Editing a minibinder against a GNAT acetyltransferase, one trial at a time

The target is a GNAT-family acetyltransferase domain from Paracoccaceae, and the binder is a 70-residue helical minibinder.

Target sequence: MTTLRYRLATQADAGPLADLRVAAMRDSLIAAGRFDEDRARARLLDGFDPTLTTCVLRGGDLIGFYVLRPVPDGSHLDHFYLHPDHSGHGCGAQVMARIIAQAGGDITLGALKASPVNRFYLRHGFVPTYQDQHDIYYHRPGKA

Starting binder: LERAKELFKNPKTREFLKEAMELIEKYGLKNAAEILNLVHKEFGKSFDKIDLIIFYHAVWAEFKERNGID

Co-folded model of the target and the binder:
């Protein structure tokens, strides 16, 4: 198992995290015919809240992040990305275990239909709730 | 996904979606956090928990489509 470290973001991380989102989503957005670097960056930057954003580090390198927003009946996982060079070897599962523990209850999220991440979410107990042309949305029930 | 189909057979649900989109425009809401808060505040009594989650996902999906959001 790779040792990962975690820290809260600061406003200074906004640029690097937007770049990381572009890197993580590039292939999936290209496959969907929707890639636009400025728009992909804007999705992170709009409503960026460093107090809800956790940076994931390996050996001092920023390799990923997630944004977990509290809601009345649980949490919304607004972003969860690992850099493609670090997305194997159990890193995703380690971070997901931390996200689940941090949320402590229900989690909602969405993903591109074209993304391989959909099998990963299903394996972690996420159940599809809704879909549109490009995206599928999930709910992971918390324990009662 | 079947529950979402059943929920949106109800014309009232479709009316709520239209209302949500009107409120989003009225208040100038721009992101998932603001929209999620709106949905819980304005429609939380209109749906049980699971249906509210489905409804939020439908509202957010519509907002993303209208605004070209990834």
């Amino acid at each position: 198992m790779t040792t990962l470290r975690y820290r809260l973001a600061t406003q200074a991380d906004a640029g690097p995290l937007a770049d990381l989102r572009v890197a993580a989503m590039r292939d999936s957005l290209i496959a969907a015919g929707r890639f636009d670097e400025d728009r992909a960056r804007a999705r992170l930057l709009d409503g960026f809240d460093p107090t809800l954003t956790t940076c994931v580090l390996r050996g001092g390198d920023l390799i990923g992040f997630y944004v977990l927003r509290p809601v009345p009946d649980g949490s919304h996982l607004d972003h969860f990305y690992l850099h493609p060079d670090h997305s194997g070897h159990g890193c995703g599962a380690q971070v997901m275990a931390r996200i689940i523990a941090q949320a402590g209850g229900d989690i909602t999220l969405g993903a591109l239909k074209a993304s391989p991440v959909n099998r990963f979410y299903l394996r972690h107990g996420f159940v599809p709730t809704y879909q549109d042309q490009h995206d599928i949305y999930y709910h992971r029930p918390g324990k009662a | 996904l079947e529950r979402a189909k059943e929920l949106f057979k109800n014309p009232k649900t479709r009316e709520f979606l239209k209302e949500a989109m009107e409120l989003i425009e009225k208040y100038g809401l721009k992101n998932a956090a603001e929209i999620l808060n709106l949905v819980h505040k304005e429609f939380g009594k209109s749906f049980d928990k699971i249906d509210l989650i489905i409804f939020y996902h439908a509202v957010w999906a519509e907002f993303k489509e209208r605004n070209g959001i990834d």

The site on the target is a patch of strands with a charged rim. Its middle is rich in aromatic and nonpolar surface, including the target's Val71, Pro72, His76, Tyr130, Tyr137 and His139. Acidic residues, Asp73, Asp106 and Asp135, sit around it, and at one side is a cluster of arginines, Arg34, Arg39 and Arg43.

The starting binder covers this patch with two helices and both ends of its chain. The binder's fourth helix carries Lys49, Ile53, His57, Ala58, Trp60, Ala61 and Lys64 across the strands. Its third helix brings Ala33, Leu36 and His40 to the edge around Arg69 to His76. Leu1 lies against the strand from Pro128 to Gln131, and the tail, ending in Asp70, reaches the arginines. Structures and binding changes alike were computed by a model, not measured at the bench. Each trial below was judged against the incumbent, the best design so far.

Trial 1 was a single swap at the end of the tail, aspartate 70 to tryptophan. Asp70 formed salt bridges with the target's Arg34 and Arg39, touched Leu29, and made a backbone hydrogen bond to Arg21. Aspartate 70 to tryptophan: no real change in predicted binding, so the incumbent stayed. Trp70 kept the backbone bond to Arg21, and its side chain hydrogen-bonded to the backbone of Arg34. The binder's Glu65 also picked up a salt bridge with Arg34, which may have helped make up for the lost negative charge.

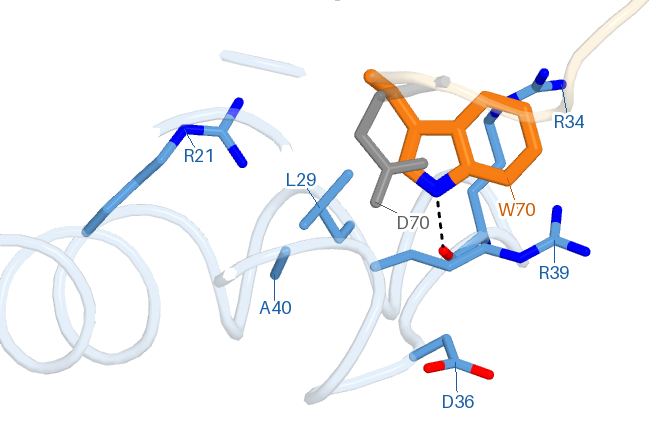
Aspartate 70 to tryptophan, with the old side chain in gray, the new one in orange and the target's residues, including Arg21, Leu29, Arg34 and Arg39, in blue. Throughout, dashed lines are the polar contacts of just the one model drawn; the description keeps to bonds found in a majority of the models.

Trial 2 paired two swaps on the fourth helix, isoleucine 50 to serine and lysine 64 to isoleucine. Ile50 only grazed the target's His139, while Lys64 made a salt bridge with Asp135 and both a hydrogen bond and close contact with Tyr137. Here is the model's call for the pair: binding is down, and the incumbent stayed. Ser50 held no lasting contact, and Ile64 merely brushed Asp135 and Tyr137. An uncharged side chain cannot pair with Asp135, which probably hurt, though the two swaps were not separated.

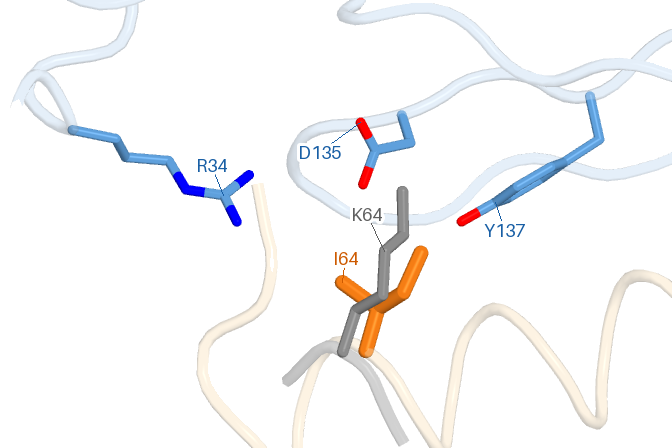
Lysine 64 to isoleucine, beside the target's Arg34, Asp135 and Tyr137.

Trial 3 made one small swap, isoleucine 54 to leucine. Ile54, on the fourth helix, had light contact with the target's Thr129 and Tyr130. The leucine 54 variant showed much poorer predicted binding, and it was set aside. Oddly, Leu54 settled more fully against Thr129 than isoleucine had. The contacts do not explain so large a drop.

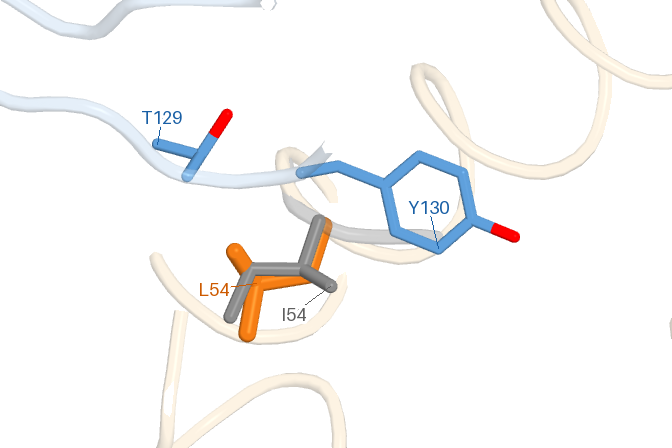
Isoleucine 54 to leucine, next to the target's Thr129 and Tyr130.

Trial 4 combined alanine 4 to glycine, on the first helix, with isoleucine 53 to methionine, on the fourth. Ala4 lightly touched the target's Thr129 and Tyr130, and Ile53 rested against Thr108 and His139. The complex with both swaps is likely looser than with the incumbent, which was kept. Met53 reached Thr129 as well as Thr108 and His139, but the binder's His57 lost its hydrogen bond to Thr129. That loss may have outweighed the extra contact; which swap was to blame is unknown.

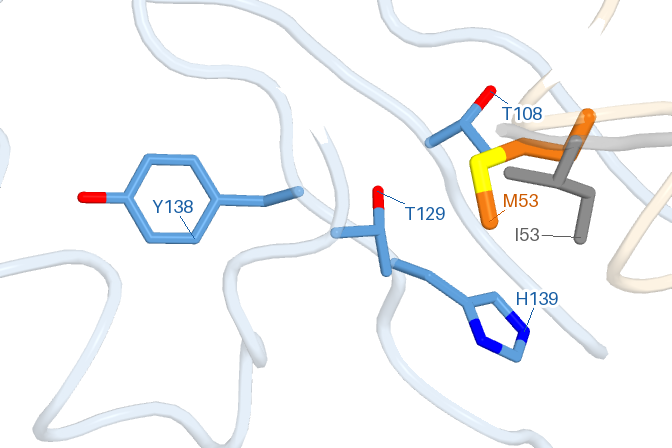
Isoleucine 53 to methionine, near the target's Thr108, Thr129, Tyr138 and His139.

Trial 5 changed histidine 57 to asparagine. His57 sat mid-helix over the strands, touching the target's Thr108, Thr129, Tyr130 and Tyr137 and hydrogen-bonding to Thr129. The binder carrying asparagine 57 matched the incumbent in predicted binding, so nothing was carried forward. Asn57 kept the hydrogen bond to Thr129 and its contact with both tyrosines, but no longer reached Thr108. Asparagine is also polar, which probably let it stand in for histidine here.

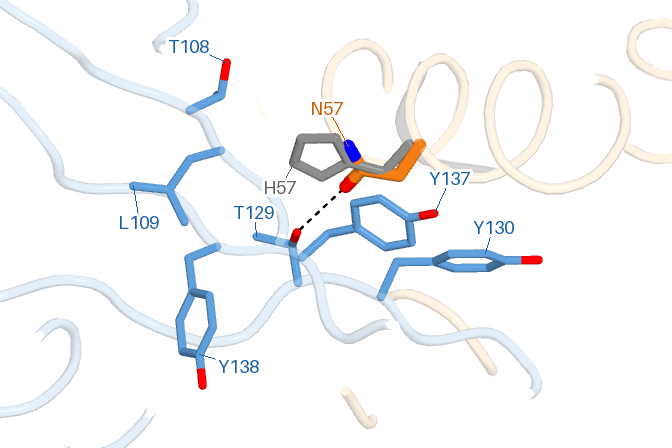
Histidine 57 to asparagine, among the target's Thr108, Thr129, Tyr130 and Tyr137.

Trial 6 returned to the end of the fourth helix with lysine 64 to phenylalanine. Lys64 still held its salt bridge with the target's Asp135 and its hydrogen bond and contact with Tyr137. When you put phenylalanine at 64, predicted affinity for the target falls, and the incumbent stayed. Phe64 only skimmed Arg43 and Tyr137, and the salt bridge was gone. With this swap made alone, the likely reason is that an aromatic ring, however large, brings no positive charge to Asp135.

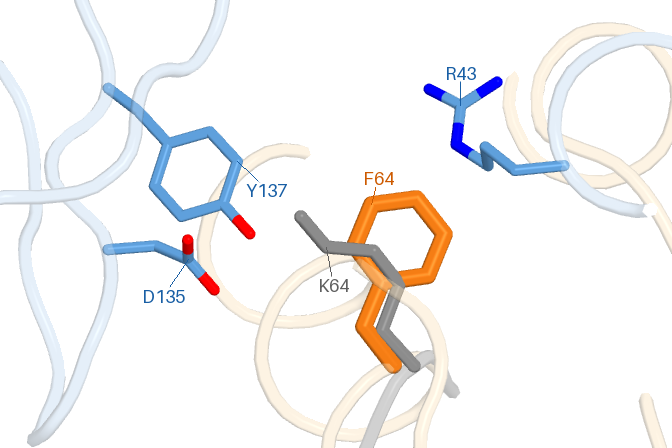
Lysine 64 to phenylalanine, by the target's Arg43, Asp135 and Tyr137.

Trial 7 joined isoleucine 53 to leucine with alanine 58 to glutamine. Ile53 lay against the target's Thr108 and His139, and Ala58 sat against Tyr130. Isoleucine 53 to leucine plus alanine 58 to glutamine: a much worse binder, by the model's estimate, and not carried forward. The model could not place either new side chain with confidence, so there are no contacts to reason from. Glutamine is much bulkier than alanine and may have crowded the Tyr130 contact, but that is a guess.

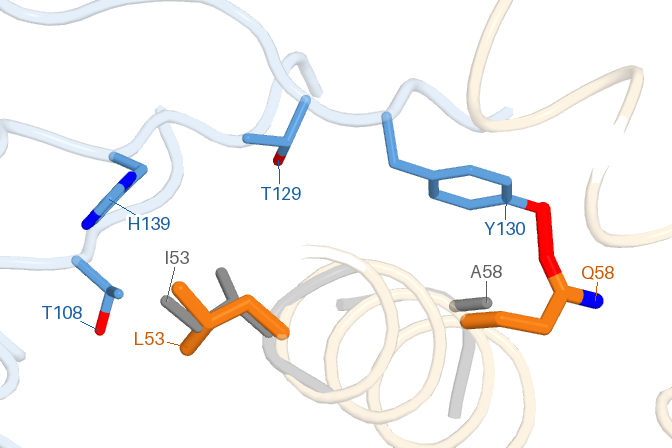
Isoleucine 53 to leucine and alanine 58 to glutamine, near the target's Thr108, Thr129, Tyr130 and His139.

Trial 8 set isoleucine 53 to threonine beside histidine 57 to phenylalanine. Ile53 touched the target's Thr108 and His139; His57 covered Thr108, Thr129, Tyr130 and Tyr137 and hydrogen-bonded to Thr129. The call for this pair: predicted binding is flat, and the incumbent stayed. Thr53 kept only a faint touch on Thr108. Phe57 gave up the hydrogen bond but held all four of histidine's neighbors and added Tyr138. Its aromatic surface may have balanced what was lost, though the pair cannot be pulled apart.

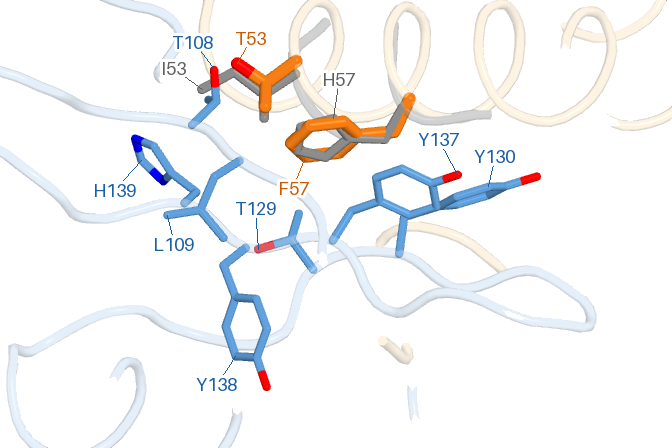
Histidine 57 to phenylalanine and isoleucine 53 to threonine, around the target's Thr108, Thr129, Tyr130, Tyr137, Tyr138 and His139.

Trial 9 swapped histidine 40 to tyrosine on the third helix. His40 rested on the target's Pro72 and made no other notable contact. The tyrosine 40 variant showed far better predicted binding and became the new incumbent. Tyr40 covered Val71 as well as Pro72. Elsewhere, the binder's Leu36 came against Arg69, and Tyr56 gained contact with and a hydrogen bond to His76. Tyrosine's larger aromatic side chain probably suits this nonpolar corner better than histidine's.

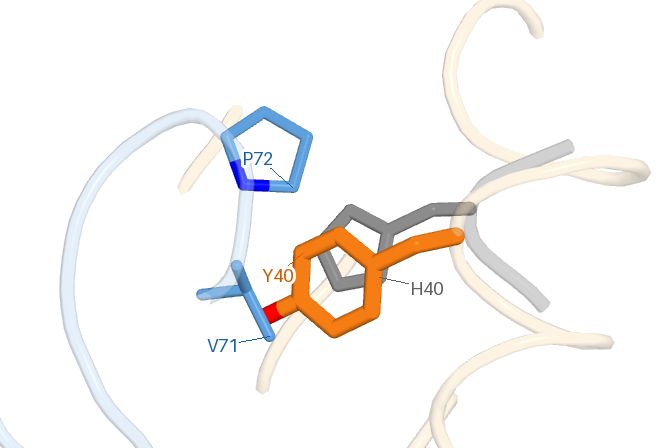
Histidine 40 to tyrosine, against the target's Val71 and Pro72.

Trial 10, built on tyrosine 40, combined leucine 36 to valine with lysine 64 to isoleucine. Leu36 touched the target's Arg69, Val71 and His76, while Lys64 kept its salt bridge with Asp135 and hydrogen bond to Tyr137. The complex with both swaps is likely much looser than with the incumbent, which stayed. The shorter Val36 reached only Val71, and Ile64 just grazed Arg34, Asp135 and Tyr137. Lost reach at 36 and lost charge at 64 both fit the result, in unknown shares.

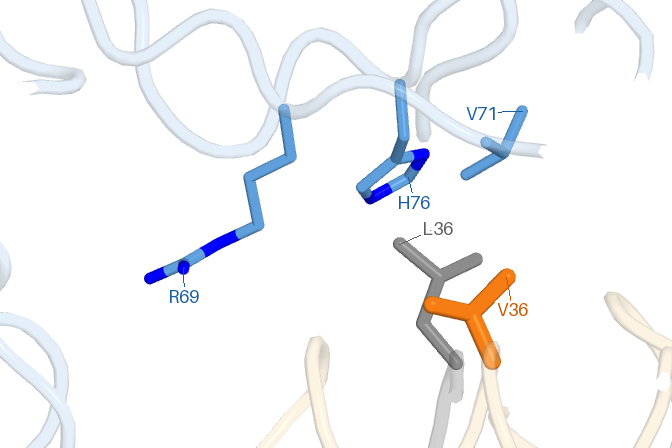
Leucine 36 to valine, facing the target's Arg69, Val71 and His76.

Trial 11 put tyrosine 40 to leucine together with alanine 58 to threonine. Tyr40 covered the target's Val71 and Pro72, and Ala58 sat against Tyr130. The binder carrying both swaps fell far short of the incumbent in predicted binding, so tyrosine 40 and alanine 58 remained. Leu40 touched only Pro72, while Thr58 kept its place on Tyr130. The binder's Lys49 also lost its contact with Asp73. Losing the aromatic ring at 40 may explain part of the drop, but threonine 58 cannot be cleared.

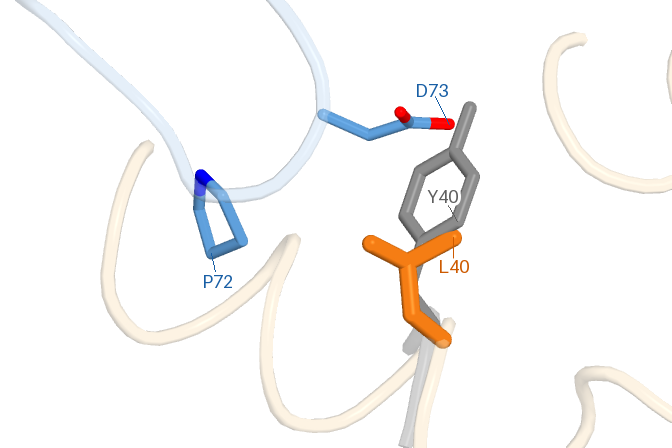
Tyrosine 40 to leucine, with the old binder laid onto the new pose, near the target's Pro72 and Asp73.

Trial 12 brought alanine 32 to glutamate, on the third helix, alongside histidine 57 to asparagine. Ala32 barely met the target's Arg43 and Asp78; His57 had its usual contacts with Thr108, Thr129, Tyr130 and Tyr137 and its hydrogen bond to Thr129. When you put both into the binder, predicted affinity for the target holds, and the incumbent was unchanged. Glu32 formed a salt bridge with Arg43 and a hydrogen bond to His76, but sat near Asp78, another negative charge. Asn57 again kept the bond to Thr129. The binder's Tyr56 let go of His76, which may have offset the new salt bridge.

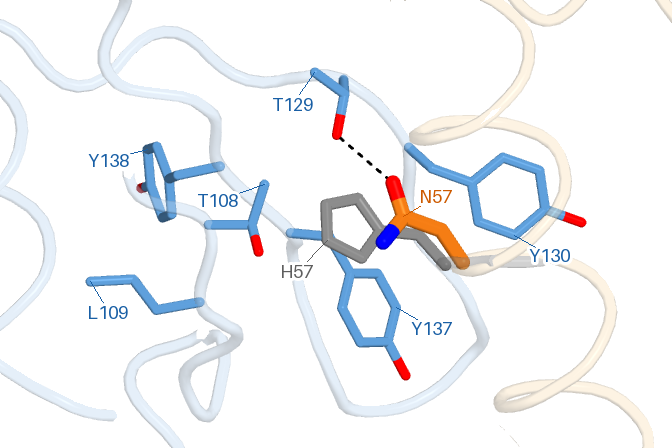
Histidine 57 to asparagine in the tyrosine 40 background, near the target's Thr108, Thr129, Tyr130 and Tyr137.

Trial 13 swapped asparagine 37 to phenylalanine on the third helix. Asn37 had no lasting contact with the target. Asparagine 37 to phenylalanine: a much worse binder, as predicted, and the incumbent stayed. Phe37 found no lasting contact either. Meanwhile, the binder's Leu36 left Arg69 and Tyr56 lost its hydrogen bond to His76. These shifts nearby may contribute, but nothing that residue 37 itself touches explains the size of the fall.

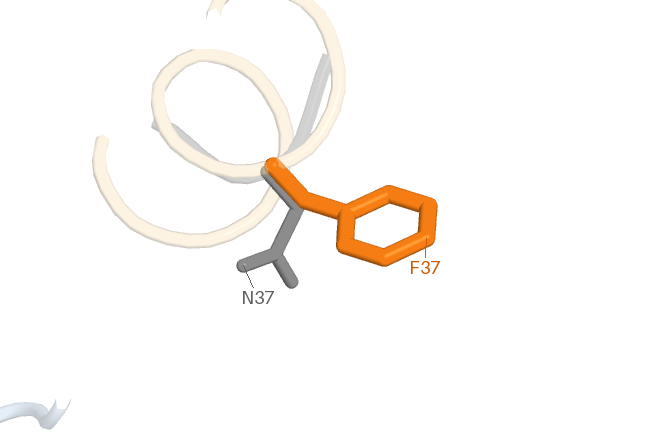
Asparagine 37 to phenylalanine, with no target residue close enough to be drawn.

Trial 14 changed the first residue, leucine 1 to glutamate. Leu1 lay along the target's Pro128, Thr129, Tyr130 and Gln131. The call for glutamate 1: predicted binding is down, and leucine was retained. Glu1 made a hydrogen bond to Gln131 and stayed against it, but left the other three residues. A charged side chain is probably a poor replacement for a nonpolar one along this strand.

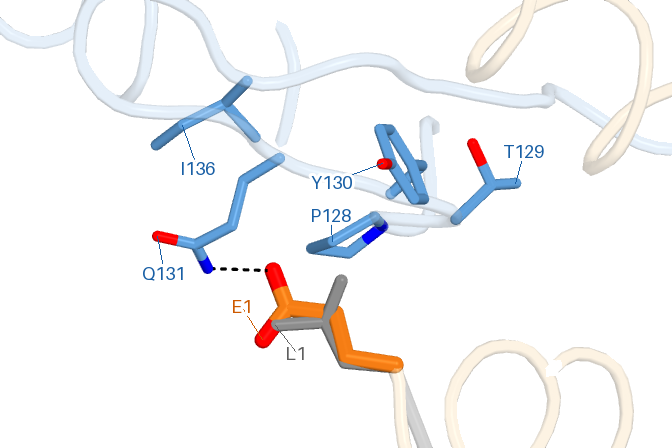
Leucine 1 to glutamate, along the target's Pro128, Thr129, Tyr130 and Gln131.

Trial 15 joined lysine 49 to tyrosine, on the fourth helix, with aspartate 70 to glutamate, in the tail. Lys49 lay against the target's Asp73 and formed a salt bridge with Asp106. Asp70 bridged Arg34 and Arg39, touched Leu29 and made its backbone hydrogen bond to Arg21. The double variant showed far poorer predicted binding and was dropped. Tyr49 hydrogen-bonded to Asp106 and to the backbone of Asp73, while Glu70 kept only the salt bridge with Arg39. Tyrosine has no positive charge to offer the two aspartates, a likely cost, though the share due to glutamate 70 is unknown.

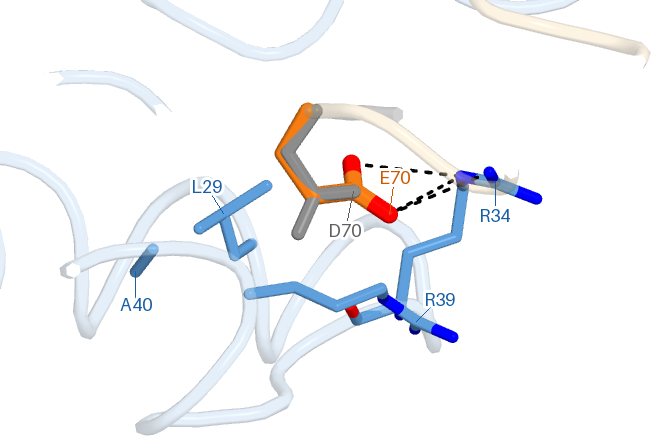
Aspartate 70 to glutamate, near the target's Leu29, Arg34 and Arg39.

Trial 16 trimmed isoleucine 69 to alanine, also in the tail. Ile69 made a backbone hydrogen bond to the target's Arg34. The complex with alanine 69 is likely looser than with the incumbent, so isoleucine stayed. Ala69 kept that same backbone bond, as a side-chain swap can. The binder's Tyr56 lost its hydrogen bond to His76, and Asp70 moved off Leu29. Alanine's smaller nonpolar surface may matter, but the contacts at 69 do not show how.

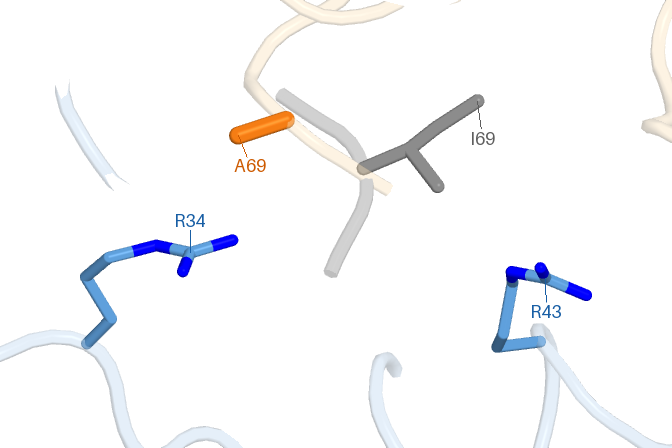
Isoleucine 69 to alanine, beside the target's Arg34 and Arg43.

Trial 17 combined alanine 33 to threonine with tyrosine 40 to tryptophan, both on the third helix. Ala33 sat against the target's Arg69, and Tyr40 against Val71 and Pro72. The binder carrying the pair underperformed the incumbent in predicted binding, and neither swap was kept. Trp40 stayed on Pro72 and hydrogen-bonded to Asp73, but left Val71. Thr33 only skimmed Arg69 and Pro70, and the binder's Leu36 lost Arg69 and His76. The bulkier side chains may have disturbed the helix's fit, without showing which mattered more.

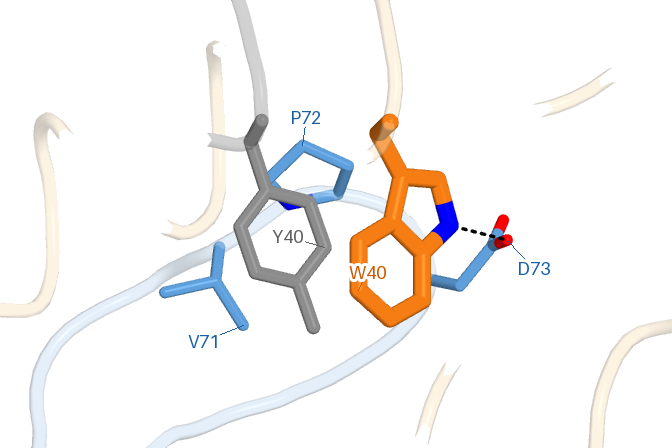
Tyrosine 40 to tryptophan, by the target's Val71, Pro72 and Asp73.

Trial 18 paired leucine 1 to methionine with tyrosine 56 to phenylalanine, on the fourth helix. Leu1 lay against the target's Pro128, Thr129, Tyr130 and Gln131, while Tyr56 touched and hydrogen-bonded to His76. When you put both into the binder, predicted affinity for the target rises, and the pair joined tyrosine 40 in a new incumbent. Met1 held the same four residues, as another nonpolar side chain might. Phe56 only brushed His76 and Thr108, but the binder's Ala32 moved against His76, Asn37 against Pro72, and Tyr40 gained a hydrogen bond to Asp73. Those gains may outweigh the lost bond at 56, though the credit cannot be divided.

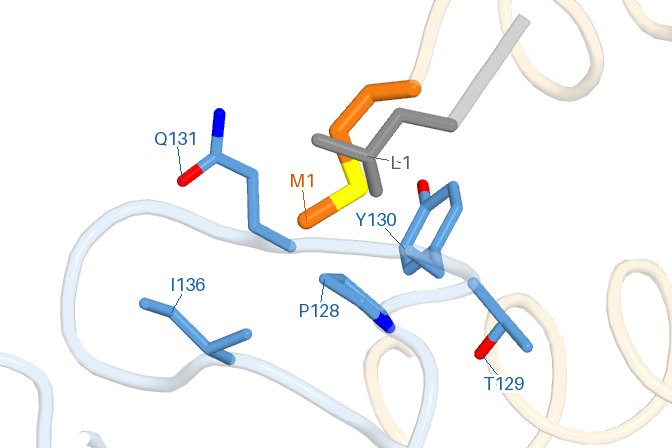
Leucine 1 to methionine, along the target's Pro128, Thr129, Tyr130 and Gln131.

That incumbent is the overall best: the starting binder with methionine 1, tyrosine 40 and phenylalanine 56. It is predicted to bind far better than the start, and the model is confident in its interface.

Final binder: MERAKELFKNPKTREFLKEAMELIEKYGLKNAAEILNLVYKEFGKSFDKIDLIIFFHAVWAEFKERNGID

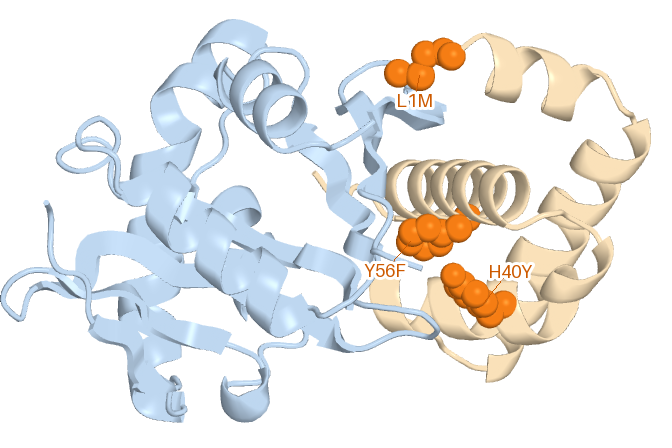
The whole final complex, with the target in pale blue, the binder in pale orange and the side chains that differ from the start as orange spheres.

What does this target want from a binder? The predictions favor a positive charge at binder position 64, facing the target's Asp135 and Tyr137: lysine lost out to phenylalanine on its own, and to isoleucine in two pairs. Lysine at 49 seems to play the same part for Asp73 and Asp106, though its only replacement, tyrosine, came with a second swap. At position 40, beside Val71 and Pro72, tyrosine is favored clearly over histidine; leucine and tryptophan also did worse, but each had a partner.

Position 1 favors a nonpolar side chain along Pro128 to Gln131, with leucine or methionine over glutamate. Isoleucine is favored at 54 over leucine, and at 69 over alanine, even though the contacts explain neither well. Leucine at 36 and a small alanine at 58 look worth keeping, on evidence from paired swaps only. Position 57 is forgiving: asparagine held level alone, and phenylalanine did so with a partner. The tail's aspartate 70 suits the arginines, yet tryptophan matched it.

The main things to avoid are removing the charge at 64, placing a charge at position 1, and putting phenylalanine at 37, where it found nothing on the target to hold.